The target is a thioredoxin domain-containing protein from Gammaproteobacteria.

Target sequence: MEALAHDDLHERLARARGVVLLLFTAVGCGVCRQMRAALTQCQALRVIEVDAGLDPALANEFDVFHLPALFVYRDGRYHGPLAVEPLPARIEAGLSALLAAPAQDPP

Starting nanobody, numbered sequentially along the chain: QVQLVESGGGLVQAGGSLRLSCAASGFTFSTYSAHWYRQAPGKEREWVAAIDAGGTRTHYADSVKGRFTISRDNAKNTVYLQMNSLKPEDTAVYYCNVNSYGGDGRRRGYWGQGTQVTVSA

Modelled complex:
């Protein structure tokens, strides 16, 4: 998982090929640890992690009120938030559903 | 009791400067990120700037980059917004906001009551 500055994030997402998940976390968030573990068990996923405490502007931009928060990109296009339990099967099923729909305007 | 009190607003000519302050009390300010928002008449409240709890990273809306500087002094429980090269479109009520995420992942925060900034042409 990667940590990025605000200005670099949008450029990185726009250039990324394949599925990229944007994950918001914070220091001391126990449920965030569970999501990280579940994501490492999923295949063919790139995860970019944003610390909401260090990058509060990005957390505001994505309207993040609860952690962990996941947002889905494919080939530089936004596909929406992913609200699932931190289990690999649930993550993969949720991704398939979001990616079957058209890309959206970012939050 | 928790308080966020903004000050430093007022009337200024275009091209001028103002420095806003937000004094915090009643909670552990140093563990919260701090933000400035503004709301112009007839418009929705918009985000302006943010600074992390430790003061190591700052962030700005595109409309204010290069003109505004957010800073904080955790010893004084205060966050600042230095506003330079002010434009009439900067006219708004400016609000101080602080946030923290707990171990449960929930966002907690507080808002100030706002201070008016008016920039005349």

All structures and binding outcomes here are predictions, with no measurements behind them.

Problem: Is the variant with H35S, D52G, Y101E and D104L predicted to bind worse than the parent sequence?

Solution: Yes, far worse. In the parent, CDR1's H35 packs on target P56 and hydrogen-bonds to N60, and CDR2's D52 lies against target L54. In CDR3, Y101 packs on target A52 and L67 and hydrogen-bonds to the V64 backbone, while D104 only grazes the target. The variant has no reliable pose. Putting a charge among nonpolar residues at 101 may be costly, but the substitutions cannot be separated.

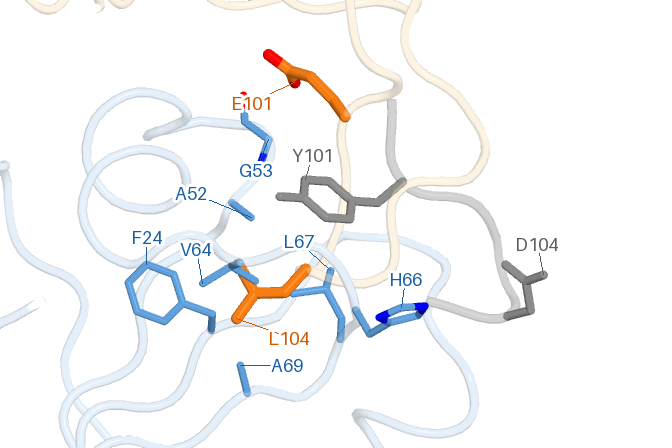
Y101E and D104L overlaid on the parent's pose near target A52, V64 and L67, with old side chains gray, new ones orange and target residues blue. These views use one predicted model apiece and draw its polar contacts as dashes; the description keeps to bonds found in a majority of the models.

Problem: I only have budget for variants predicted to improve binding. Does R57W with H59A, both in CDR2, qualify?

Solution: It doesn't; predicted binding falls sharply. The binder's R57 packs on target L54 and forms a salt bridge with D55, while its H59 hydrogen-bonds to the L54 backbone and covers target D55, P56 and A57. Tryptophan lacks the charge and alanine the reach, which may be why the variant cannot be placed with confidence.

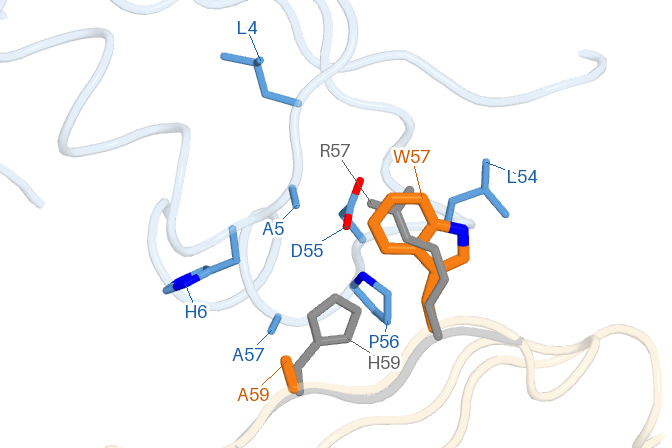
R57W and H59A overlaid on the parent's pose near target L54, D55, P56 and A57.

Problem: Is S100R, in CDR3, a neutral change for predicted binding?

Solution: No, it is beneficial. Neither serine nor arginine touches the target consistently, so the contacts do not explain the gain. S100R joins the parent sequence.

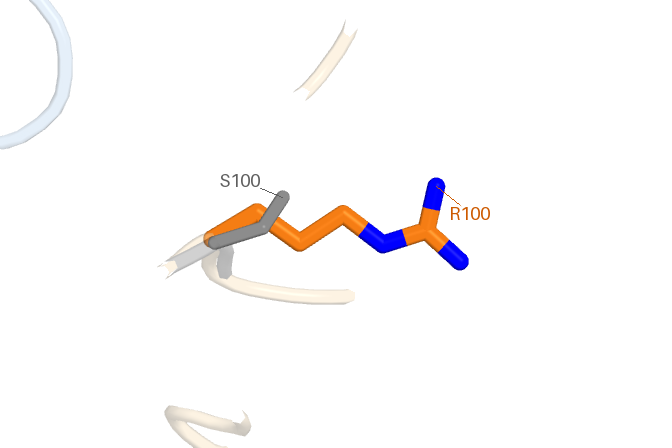
S100R, with no target residue close enough to draw.

Problem: Assess whether D52S with Y101D is likely to gain or lose affinity.

Solution: It is likely to lose a great deal. The binder's D52 rests on target L54, and its Y101 ring fits against target A52, V64 and L67. A short, charged aspartate seems a poor substitute for that ring, though D52S may share the blame. No dependable pose emerges.

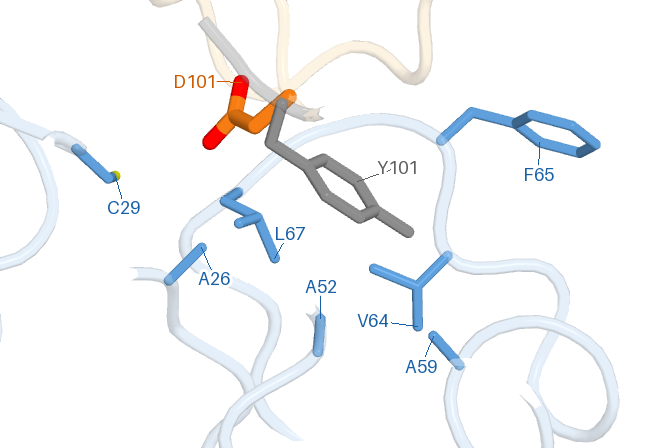
Y101D overlaid on the parent's pose near target A52, V64 and L67.

Problem: Is the CDR3 variant G102D predicted to bind worse than the parent?

Solution: Yes, much worse. The glycine just brushes target C29, and the aspartate brushes G28 and C29. Next door, the binder's Y101 loses its packing on target V64. The substitution may disturb the loop in this parent, but such small contact changes hardly explain so large a drop.

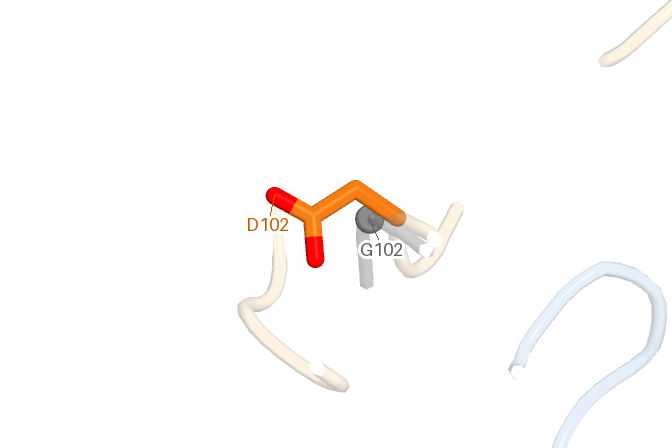
G102D, with no target residue near enough to show.

Problem: If only predicted improvements are worth making, does G105L in CDR3 qualify?

Solution: It doesn't; modelled binding drops steeply. The binder's G105 forms a backbone-to-backbone hydrogen bond with target L67, and the leucine variant finds no convincing pose. Glycine may permit a close approach or a backbone bend that a side chain prevents.

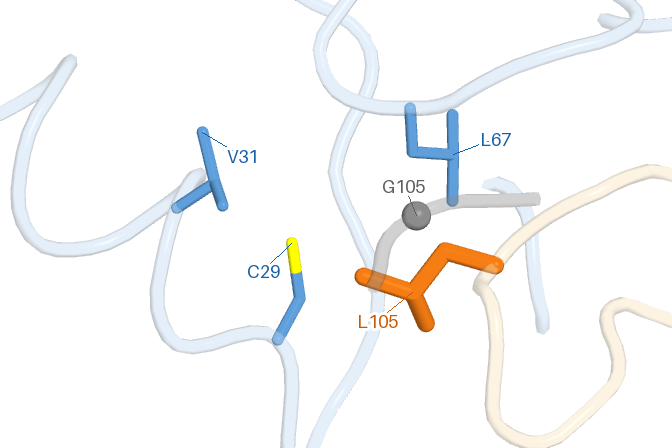
G105L near target C29, V31 and L67.

Problem: Is R107F, in CDR3, neutral as far as predicted binding goes?

Solution: No, it is strongly detrimental. The binder's R107 hydrogen-bonds to target N60, and both packs on F65 and pairs with its backbone. An aromatic ring might seem a good partner for F65, yet the variant has no trustworthy pose. Its rigid bulk may fit poorly here.

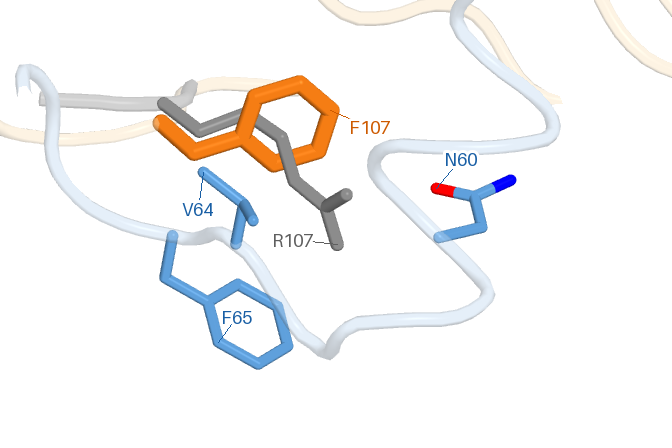
R107F overlaid on the parent's pose near target N60, V64 and F65.

Problem: Is a variant with S33D, H59D, Y101F and G102A likely to gain or lose affinity?

Solution: A large loss is likely. The binder's S33, in CDR1, touches target P56, and its H59 covers target D55 through A57. New aspartates there could repel D55, while Y101F removes the hydroxyl that probably bonds to the target's V64 backbone. G102A alters a marginal contact. With the pose uncertain, no single cause stands out.

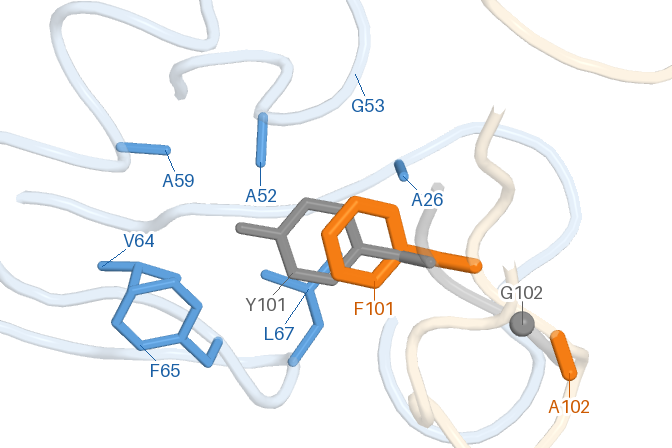
Y101F and G102A near target A52, V64 and L67.

Problem: Is the CDR2 variant R57I expected to bind worse than the parent?

Solution: Yes, far worse. Isoleucine keeps the packing on target L54 but gives up the salt bridge with D55, and new packing between the binder's Y101 and target F65 does not compensate. This suggests that position 57 needs its positive charge as well as its hydrocarbon stem.

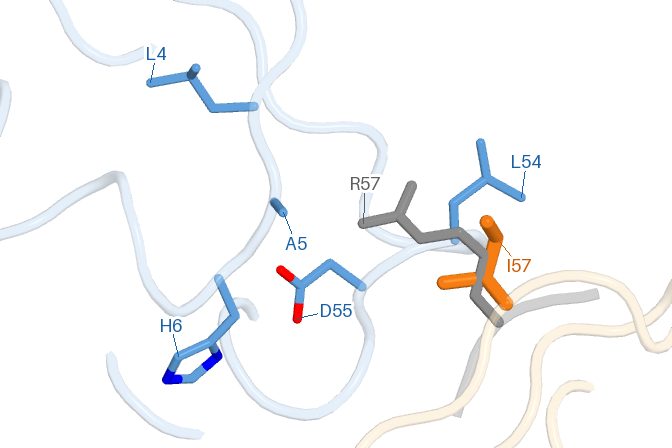
R57I near target L54 and D55.

Problem: My budget covers only predicted gains. Does Y101L, in CDR3, make the cut?

Solution: It doesn't; predicted binding goes far down, and the pose becomes unreliable. Leucine is nonpolar like target A52, V64 and L67, but lacks tyrosine's flat ring and cannot offer a side-chain hydrogen bond to the V64 backbone. Hydrophobicity alone appears insufficient.

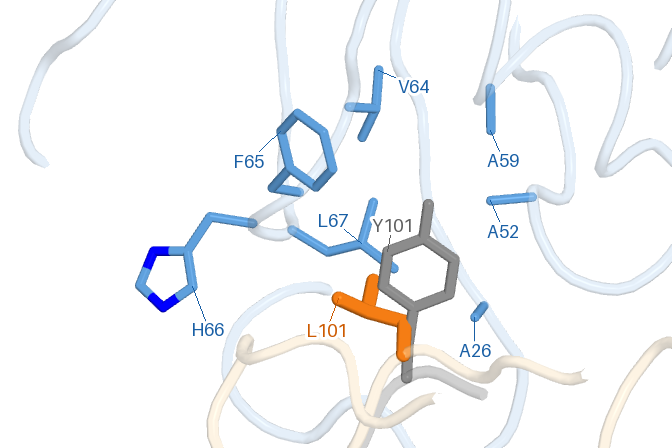
Y101L overlaid on the parent's pose near target A52, V64 and L67.

Problem: Is S33N in CDR1, together with R107P in CDR3, neutral for predicted binding?

Solution: No, it is beneficial, and the pose shifts. The binder's N33 hydrogen-bonds to the target's G53 backbone, where serine packed on P56. Its P107 still packs on target F65 but gives up arginine's hydrogen bonds, so these are evidently dispensable in this pose. The binder's H35 gains a bond to the G53 backbone and packing on L54, and its R57 switches from target D55 to D51. Framework Y37 lets go of target N60, and binder H59 leaves target A57.

Proline may stiffen the loop while asparagine secures the new position, but neither is tested alone. Both enter the parent sequence.

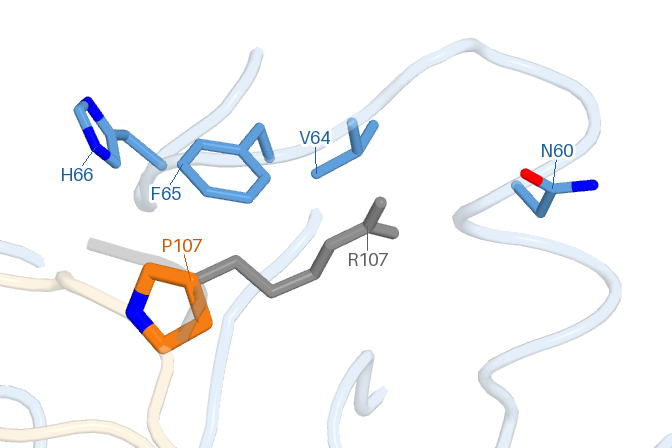
R107P near target N60, F65 and H66.

Problem: Assess whether N33R with P107E is likely to gain or lose affinity.

Solution: It is likely to lose heavily, and it has no credible pose. The binder's N33 bonds to the target's G53 backbone, and its P107 sits on target F65. Long, charged side chains may suit these spots poorly in the shifted pose, though either substitution could be responsible.

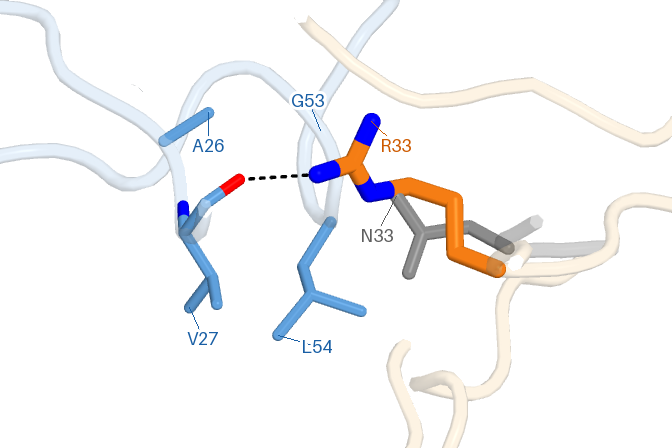
N33R near target A26, V27, G53 and L54.

Problem: Is the variant with D52W, R57A, G102N and G105W predicted to bind worse than the parent?

Solution: Yes, much worse, with its placement unresolved. The binder's D52 and G102 make only glancing contacts. However, R57A removes the charge that pairs with target D51, and G105W adds bulk where the loop meets the target's L67 backbone. Both echo earlier single-substitution losses, making them plausible causes.

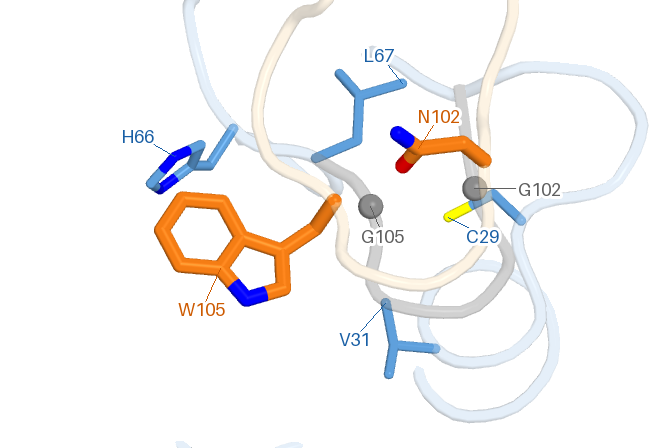
G105W and G102N overlaid on the parent's pose near target C29, V31, H66 and L67.

Problem: I can only pay for predicted improvements. Does combining I51P, D52Q, N99Y and R106S qualify?

Solution: It doesn't; computed binding falls a long way, leaving no firm pose. In CDR2, I51 and D52 merely skim target L54. In CDR3, N99 packs on target G53 and bonds to its backbone, and R106 lies against target H66. Tyrosine could crowd G53, serine could fall short of H66, and proline could distort the binder's strand, but these possibilities remain entangled.

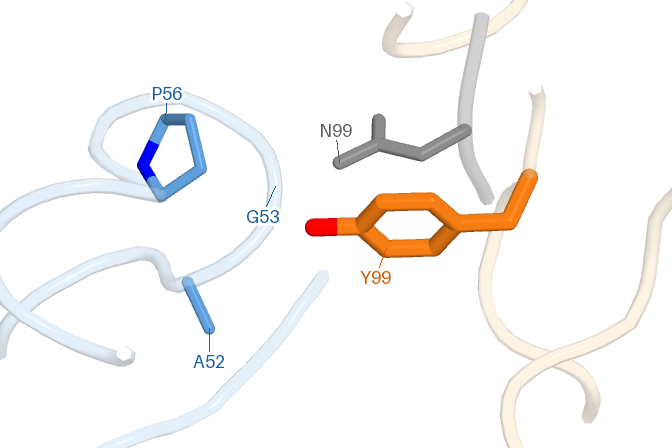
N99Y near target A52, G53 and P56.

Problem: Is the CDR3 set N99L, G102P, G105V and P107Y neutral for predicted binding?

Solution: No, it is very detrimental, and the model cannot settle on a pose. Leucine lacks the amide with which the binder's N99 probably bonds to target G53. The other substitutions restrict or enlarge the loop where it passes target C29, L67 and F65. Any of them might disrupt the fit.

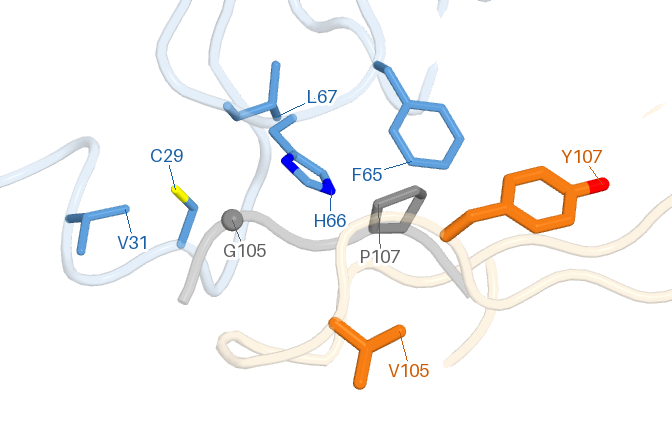
P107Y and G105V overlaid on the parent's pose near target V31, F65, H66 and L67.

Problem: Is the CDR2 variant A50T likely to gain or lose affinity?

Solution: Likely neither; predicted affinity holds. Threonine packs on target L54, which alanine scarcely reaches. However, the binder's H35 and N99 lose their bonds to the target's G53 backbone, H35 leaves L54, and binder D62 approaches the like-charged target D7. The gains and losses seem to cancel, and the parent keeps A50.

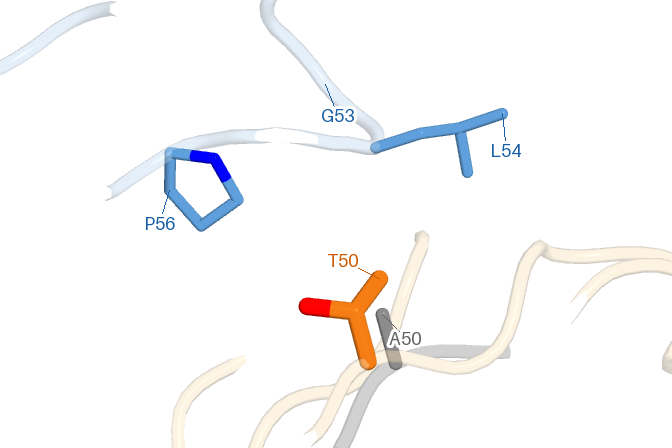
A50T near target G53, L54 and P56.

Problem: Is the variant with G54D, G102D, G103D and G109E predicted to bind worse than the parent?

Solution: No, it is better. In CDR3, D103 keeps glycine's backbone hydrogen bonds with target G30 and V31, though not with G28. It adds a further bond to the G30 backbone and a salt bridge with target R33. Binder positions 54, in CDR2, and 109, in CDR3, make no steady contact before or after, and 102 still only grazes target G28 and C29.

The charge pairing is an attractive explanation, but it is not isolated. G102D, harmful alone in an earlier parent, is accommodated in this combination, so its effect may depend on context. All four substitutions are carried forward.

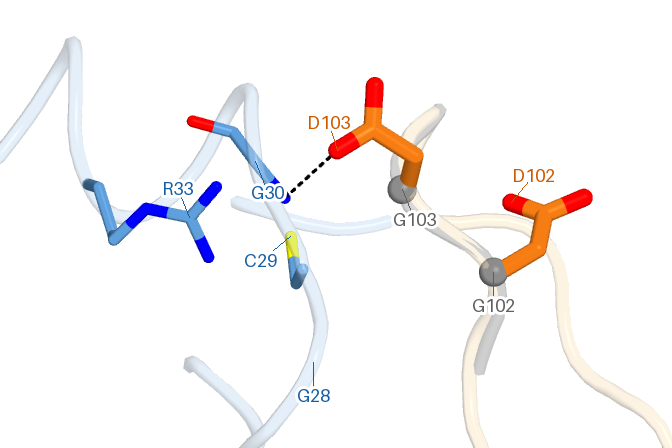
G103D and G102D near target G28, C29, G30 and R33.

Problem: With budget only for predicted gains, does D103L with P107L qualify?

Solution: It doesn't; predicted binding goes down. The binder's L103 retains the backbone pairing with target G30 and V31 but loses the extra G30 bond and the R33 salt bridge. Its L107 hardly reaches target F65, on which proline packs. Either loss could account for the decline, and the parent stands.

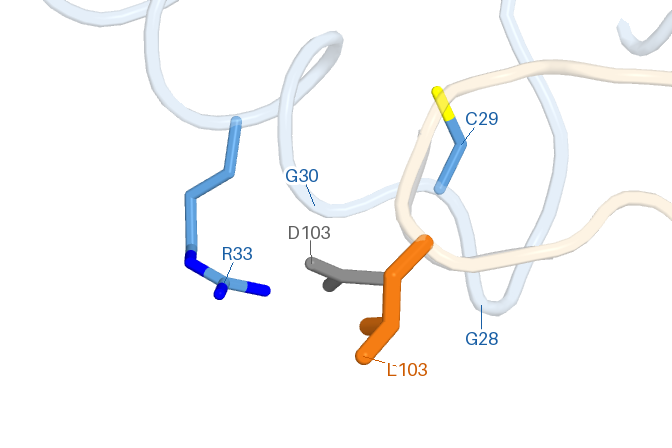
D103L near target G28, C29, G30 and R33.

The best design carries S33N, G54D, S100R, G102D, G103D, R107P and G109E. It has a confidently modelled interface and is predicted to bind far better than the starting nanobody.

Final sequence: QVQLVESGGGLVQAGGSLRLSCAASGFTFSTYNAHWYRQAPGKEREWVAAIDADGTRTHYADSVKGRFTISRDNAKNTVYLQMNSLKPEDTAVYYCNVNRYDDDGRPREYWGQGTQVTVSA

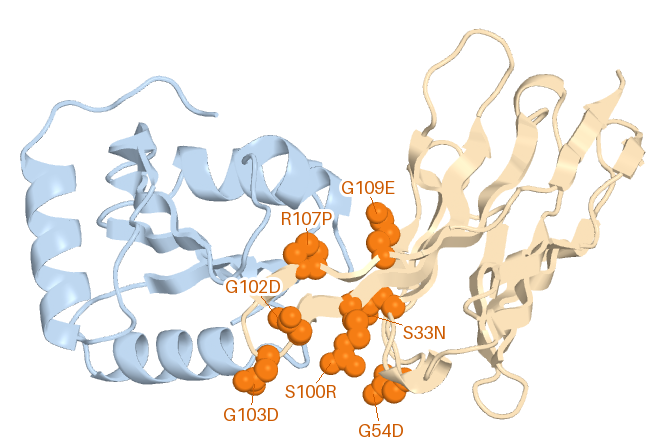
The final complex, with the target pale blue, the binder pale orange and side chains that differ from the start shown as orange spheres.

The predictions favor a binder that surrounds the target's D51 to P56 stretch. A positive side chain at binder position 57 pairs with target D51, polar H35 and N99 bond to the target's G53 backbone with N33 packed alongside, and the binder's H35, D52, R57 and H59 enclose target L54.

In CDR3, they favor tyrosine at 101 against target A26, A52 and L67, an acid at 103 facing target R33, and glycine at 105 beside the L67 backbone. The binder's R106 covers target H66, and a compact proline at 107 meets target F65. Arginine at 100 also helps, without a lasting contact.

The changes to avoid, on these predictions, are removing the charge at 57, replacing Y101, and adding bulk at 105 or an aromatic ring at 107. Extra hydrophobic side chains bring no predicted gain here, and preferences seen only in combined substitutions remain tentative.